# Binder design against a Nostocaceae response regulator

The target is a response regulator from Nostocaceae, possibly a single domain of it.

Target sequence: MVDTRIFIVEDEILVAREIEGHLHSLGYHVVGIAASGETALEQIAELQPNLVLVDIVLKGEQDGIAVAQQVRDRFDIPVVYLTAYVDAPTLERAKRTYPFGYILKPGLFHSKKLLKCV

Starting minibinder: QEENLPGFIKMEEEKDKNGKTYFVIESHPKNEEKLYKALSSIESLSKQEKILEKLRKRVKKKPKTREQAVALVVIDLIYSFVKALKEELEQ

Backbone model:
């Protein structure tokens, strides 16, 4: 069994901590969390995770797709996108980075009262 | 692209630039109305759980590679999210 060391790139800290909690409960290990692409790339270089979860939409100079491209190009690490609803052009751009998947962010899973009202 | 399963979770086998097969698991509905309906129904969430169980079994039959390990993490994580929401709706 491969020992999976996971890095999370997500600028909403409560979302990142929730994902970490789920992974911990499943027996996986989160080695780091970063809120920006610049910080993420520095820490990924140091920590050498073997899986990166990255939000497609990040604040700052680089969006999540740009970060993912660099993770793939510089480190050859698999990337999985964390996503809310995004449009088709954004998904097409993301596909070109050869990601291993797209996971709906858990914030959408917790707000059943909000979903019912909308 | 043989998997056109009910709901919003599906898995495709894709080839990278070098022709190596890997798994892409998608849990992104095409529009917000379908997302809302999928997340607000115990029946729909139970369908997603069944899809994820089948995908997990299919992936476990493949050689133990980096690609298989990542696919299992993704499936397990989505399953954990779906299970938590289903339990919340059942209260």
């Amino acid at each position: 069994m491969v020992d999976t060391r996971i890095f999370i790139v997500e600028d909403e800290i409560l979302v990142a901590r929730e994902i970490e909690g789920h992974l911990h409960s499943l027996g996986y290990h989160v080695v780091g969390i970063a809120a920006s692409g610049e910080t993420a790339l520095e820490q990924i270089a140091e920590l050498q995770p073997n899986l990166v979860l990255v939000d497609i939409v990040l604040k700052g100079e680089q969006d999540g797709i740009a970060v993912a491209q660099q993770v793939r190009d510089r480190f050859d690490i698999p990337v999985v996108y964390l996503t809310a609803y995004v449009d088709a052009p954004t998904l097409e751009r993301a596909k070109r980075t050869y990601p291993f998947g797209y996971i709906l962010k858990p914030g959408l899973f917790h707000s059943k009262k909000l979903l019912k009202c909308v | 692209q043989e998997e056109n399963l009910p709901g919003f979770i599906k898995m495709e086998e894709e080839k990278d630039k070098n022709g190596k097969t890997y798994f892409v698991i998608e849990s992104h509905p095409k529009n917000e109305e379908k997302l809302y309906k999928a997340l607000s129904s115990i029946e729909s969430l139970s369908k997603q759980e069944k899809i994820l169980e089948k995908l997990r079994k299919r992936v476990k039959k493949k050689p133990k590679t980096r690609e298989q390990a990542v696919a299992l993490v993704v499936i397990d994580l989505i399953y954990s999210f779906v299970k938590a929401l289903k339990e919340e709706l059942e209260q």

All structures and effects described here were derived from computational predictions, and none was measured.

## 1. F8L + L77F + S80I

The F8L + L77F + S80I variant's predicted hold on the target was far looser than that of the template, the starting design. In the binder's third helix, F77 reached more target residues than leucine had, but I80 gave up serine's hydrogen bond to target H22. Loop residue L8 lost target L104. The template was kept.

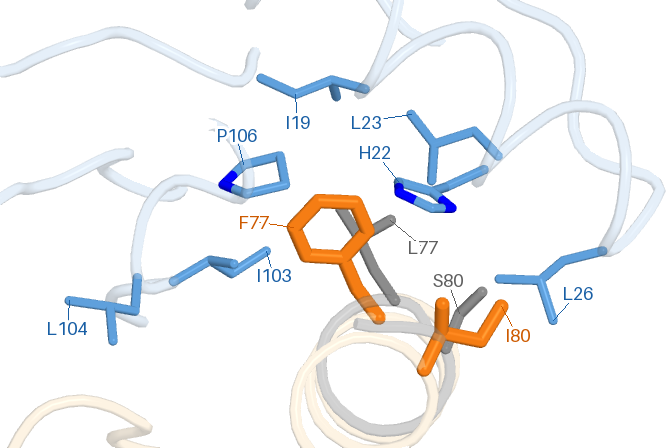
L77F + S80I near target I19, H22, L23 and I103, with old side chains gray, new ones orange and target residues blue. Each close-up shows one of several predicted models, with close polar atoms joined by dashes; some don't hold up in repeat predictions, and the text doesn't count them.

## 2. Y22R + L35H + A84L

The Y22R + L35H + A84L variant was predicted to bind worse, leaving the template unchanged. On the binder's second strand, R22 hydrogen-bonded to the backbone of target Y98 and P99, but nearby I25 lost its backbone bond to target F100. Weaker strand pairing may have outweighed L84's new contacts, as may placing polar H35 against target L104.

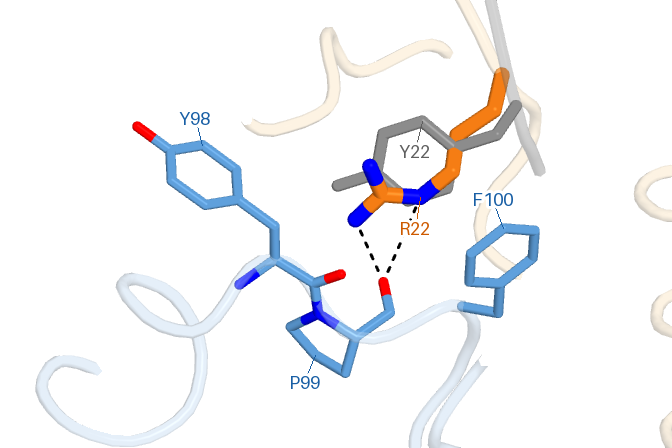
Y22R beside target Y98, P99 and F100.

## 3. V24Q + L35A + F81M

In the prediction, V24Q + L35A + F81M outperformed the template and replaced it. On the second strand, Q24 kept valine's contact with target Y102 and added a hydrogen bond to target P99's backbone. In the third helix, flexible M81 stayed against target H22, P106 and F109 while releasing I103, and binder L77 gained target I19. A35 withdrew from target L104. No mutation could be credited alone.

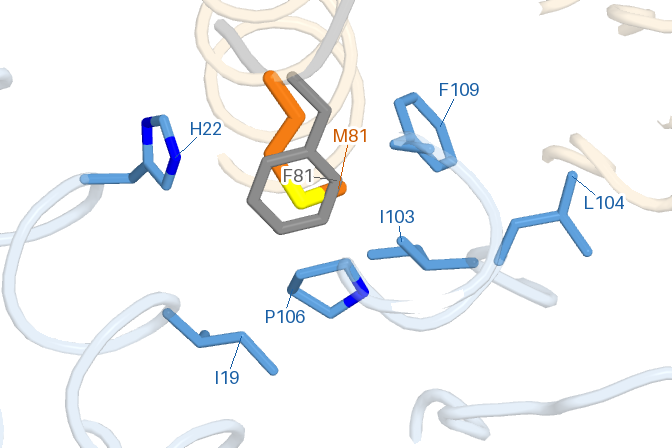
F81M among target H22, I103, P106 and F109.

## 4. D16Y + K30Q + E88N

Predicted affinity was compromised by D16Y + K30Q + E88N, so the template stayed. On the binder's first strand, Y16 extended aspartate's contact with target Y98 to F100 and hydrogen-bonded to target R72. Neither Q30 nor N88 engaged the target consistently. The contacts did not explain the decline.

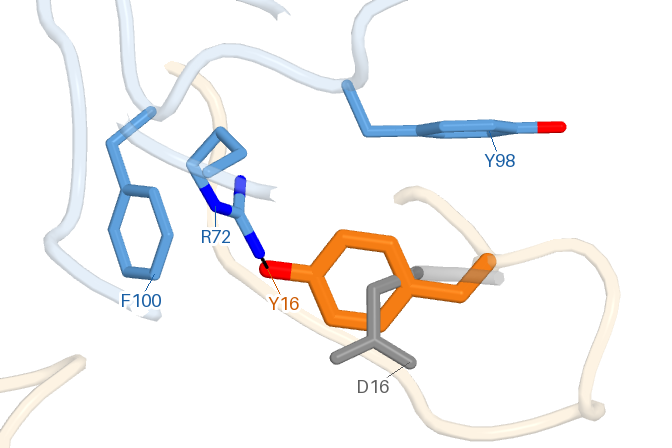
D16Y near target R72, Y98 and F100.

## 5. K30S + E32L + L85E

The modelled effect of K30S + E32L + L85E was unfavorable for binding, and none was retained. Binder S30 stayed clear of the target, and L32 still met target Y85. In the third helix, E85 put a charge against target F109, probably a poor exchange for leucine. Binder K17 and Y22 also lost target Y98.

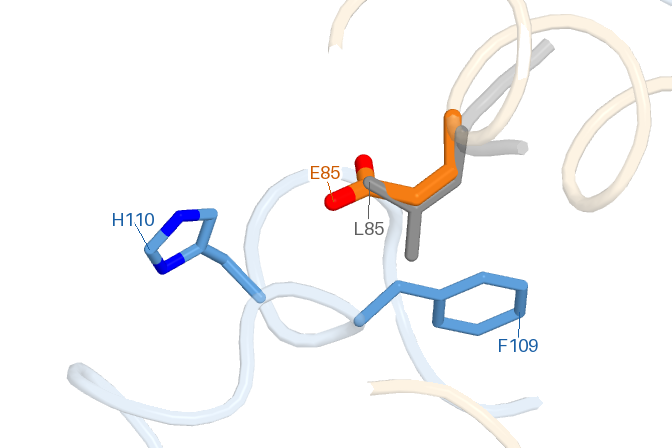
L85E beside target F109 and H110.

## 6. Y22L + I25L + L77T

With Y22L + I25L + L77T, the predicted grip was far looser than the template's, and the variant was dropped. Binder L22 lost tyrosine's contacts with the target's Y98–F100 loop, while L25 and S27 lost their backbone pairing with the target. Small, polar T77 no longer reached target I19 or H22. Both strand and helix thus lost support.

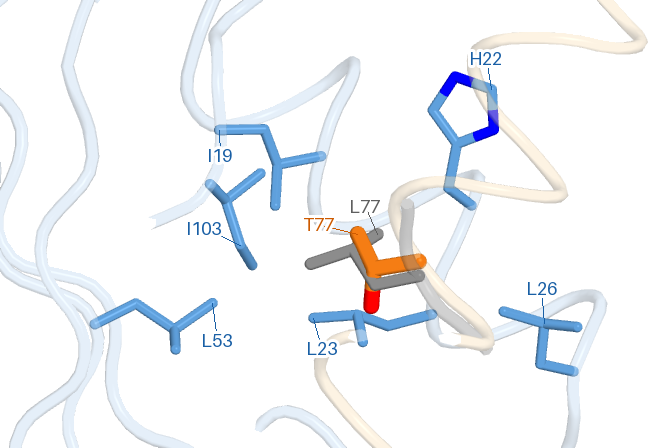
L77T facing target I19, H22, L23 and I103.

## 7. K30L + Y36F + M81W

The K30L + Y36F + M81W variant was expected to bind worse and was set aside. Binder W81 added target I103, L104 and K105, but L77 lost target I19, suggesting that the large ring disturbed its neighbor's fit. In the first helix, F36 lost tyrosine's contacts with target S111 and L114, while loop residue L30 found target L91.

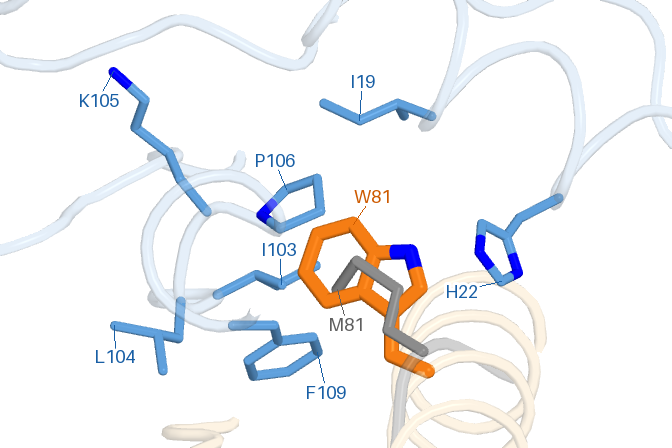
M81W among target H22, I103, L104, K105, P106 and F109.

## 8. F23L + Q24N + M81F

F23L + Q24N + M81F underperformed the template in the prediction and was not adopted. Binder N24, one methylene shorter than glutamine, lost the hydrogen bond to target P99. F81 regained target I103, but binder L77 again lost target I19, as it had with tryptophan at 81. Binder position 23 only grazed target F100 either way.

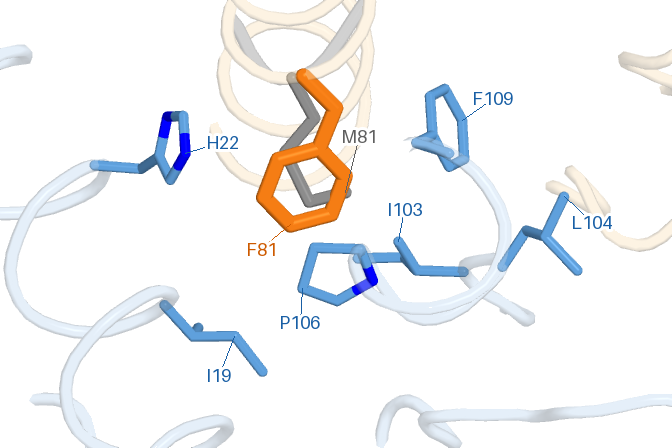
M81F among target I19, H22, I103, P106 and F109.

## 9. K17Y + K30Y + L85A

Predicted affinity was essentially unaltered by K17Y + K30Y + L85A, and the template stood. Binder loop residues Y17 and Y30 touched target Y98 and L91, respectively, the latter a new contact. A85 still met target F109, suggesting that this position tolerated a small nonpolar side chain.

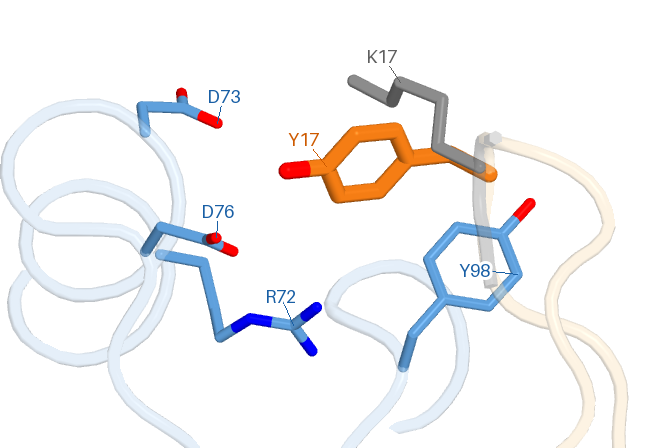
K17Y near target R72, D73 and Y98.

## 10. R66Q + L77F + I78V

The computed effect of R66Q + L77F + I78V was strongly unfavorable for binding, so the template remained. All three lay in the binder's third helix. Q66 lost arginine's salt bridge and hydrogen bond to target D76, and the shorter V78 lost target I103. F77 added target P106, yet phenylalanine here again accompanied a large decline.

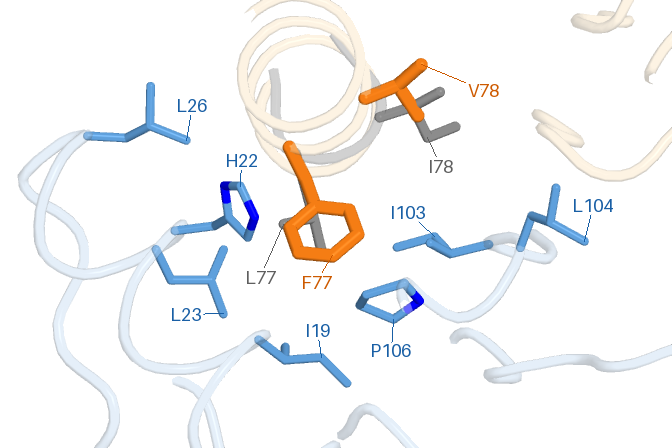
L77F + I78V near target I19, H22, L23, I103 and P106.

## 11. D16E + E67K + L77I

The modelled hold of D16E + E67K + L77I was far looser than the template's, which was kept. Binder I77 retained target H22 and L23 but lost I19 and I103. Since isoleucine is leucine's isomer, shape probably mattered as well as hydrophobicity. Binder E16 lost target Y98, K67 reversed the charge beside target F100, and Q24's bond to target P99 disappeared.

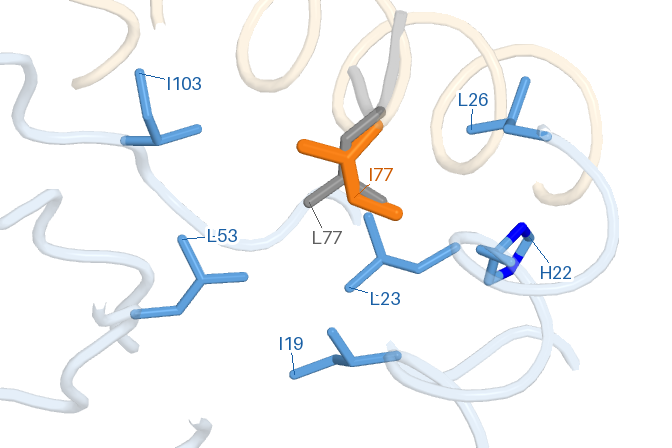
L77I facing target I19, H22, L23 and I103.

## 12. P29I + Y36L + V82F

The P29I + Y36L + V82F variant was predicted to bind about as well and did not displace the template. Binder I29 lost target L104, and L36 lost target S111 and L114, while F82 settled against target F109. Either these changes offset each other or the contacts mattered little.

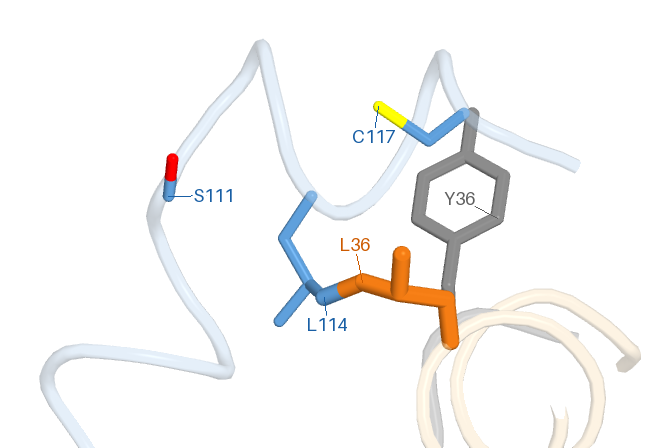
Y36L near target S111, L114 and C117.

## 13. K17R + Y22H + V73P

Computed binding for K17R + Y22H + V73P fell short of the template, which stayed. Binder R17 gained a salt bridge to target D73, while H22 covered less of the target loop than tyrosine had. P73 kept valine's contacts with target T4, Y28 and L51, but proline lacks a backbone NH and may have distorted the third helix; binder L77 lost target I103.

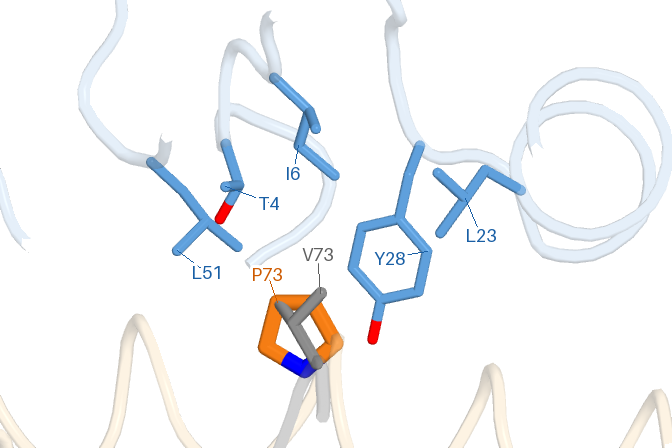
V73P against target T4, Y28 and L51.

## 14. L39F + E67Q + V70I

Predicted affinity improved with L39F + E67Q + V70I, which became the template. In the first helix, F39 extended leucine's contact with target F109 to L104 and P106, plausibly covering more nonpolar surface. In the third helix, Q67 removed a charge beside target F100, and I70 offered a larger side chain to target L51, P78 and F100. Their separate contributions were unresolved.

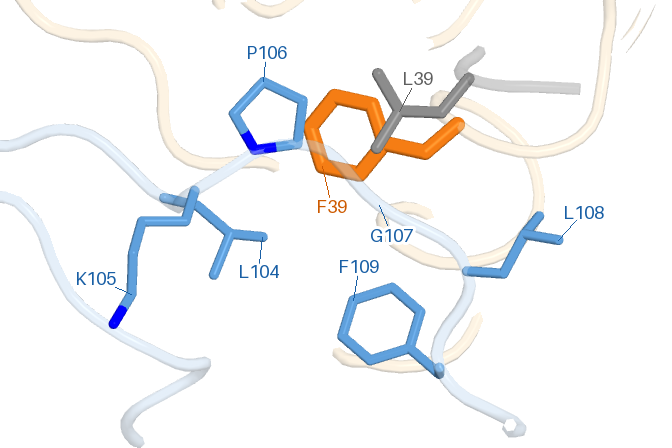
L39F against target L104, P106 and F109.

## 15. K15F + H28Y + F39L

The expected effect of K15F + H28Y + F39L was unfavorable for binding, and the template was retained. Binder loop residue Y28 added target Y102 and a hydrogen bond to target V86's backbone, while F15 only brushed target Y98. L39 lost target L104 and F109, and binder Y22 lost target P99, which may have outweighed the gains.

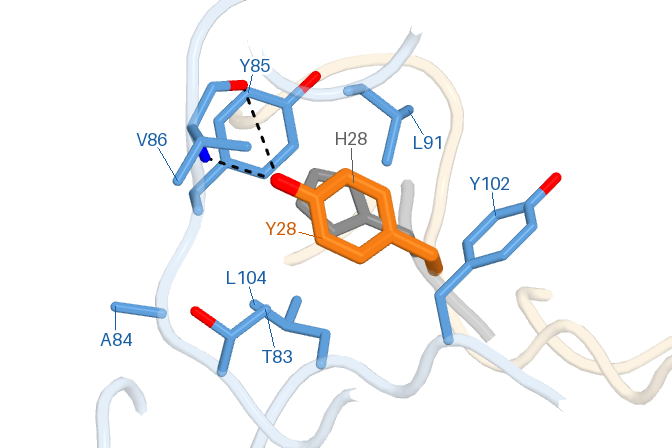
H28Y among target Y85, V86, L91, Y102 and L104.

## 16. Q24V + F39L + V73A

The predicted hold of Q24V + F39L + V73A was looser than the template's, so it was discarded. Binder V24 could not donate glutamine's hydrogen bond to target P99, L39 kept only target F109, and A73 lost target T4 and L51. Each smaller side chain gave up contacts, so the decline may have been shared.

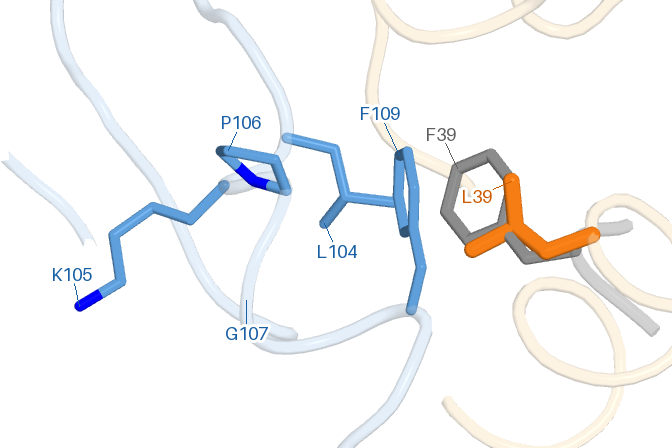
F39L near target L104, P106 and F109.

## What the predictions favor

The best design came from step 14 and carried V24Q + L35A + L39F + E67Q + V70I + F81M. It was predicted to bind better than the start, with a confidently modelled interface.

Final sequence: QEENLPGFIKMEEEKDKNGKTYFQIESHPKNEEKAYKAFSSIESLSKQEKILEKLRKRVKKKPKTRQQAIALVVIDLIYSMVKALKEELEQ

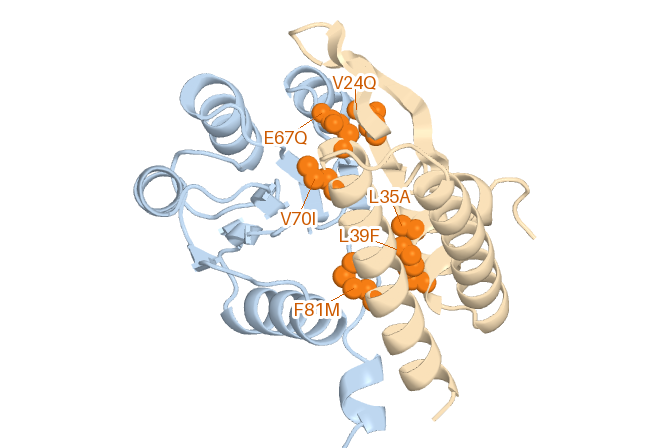
The final complex, with the target pale blue, the binder pale orange and side chains that differ from the start as orange spheres.

Because mutations came in threes, individual preferences remain inferences. The predictions favor a binder strand whose I25 and S27 pair with the backbone of target F100, Y102 and L104. Beside them, they favor tyrosine at binder 22 and glutamine at 24, both hydrogen-bonding to target P99. In the first helix, they favor phenylalanine at 39 over target L104, P106 and F109.

Along the binder's third helix, they favor closely fitted nonpolar side chains: isoleucine at 70 and valine at 73 against target L51, isoleucine at 78 against target I103, and methionine at 81 between target H22 and P106. Leucine at binder 77, facing target I19, H22 and L23, appeared most important, since every variant replacing it was predicted to bind far worse. Binder S80 supplies a hydrogen bond to target H22.

The predictions argue against disrupting the strand pairing, placing aromatic rings at binder 77 or 81, putting proline or alanine at 73, or introducing glutamate at 85. Extra contacts alone often failed to improve predicted binding.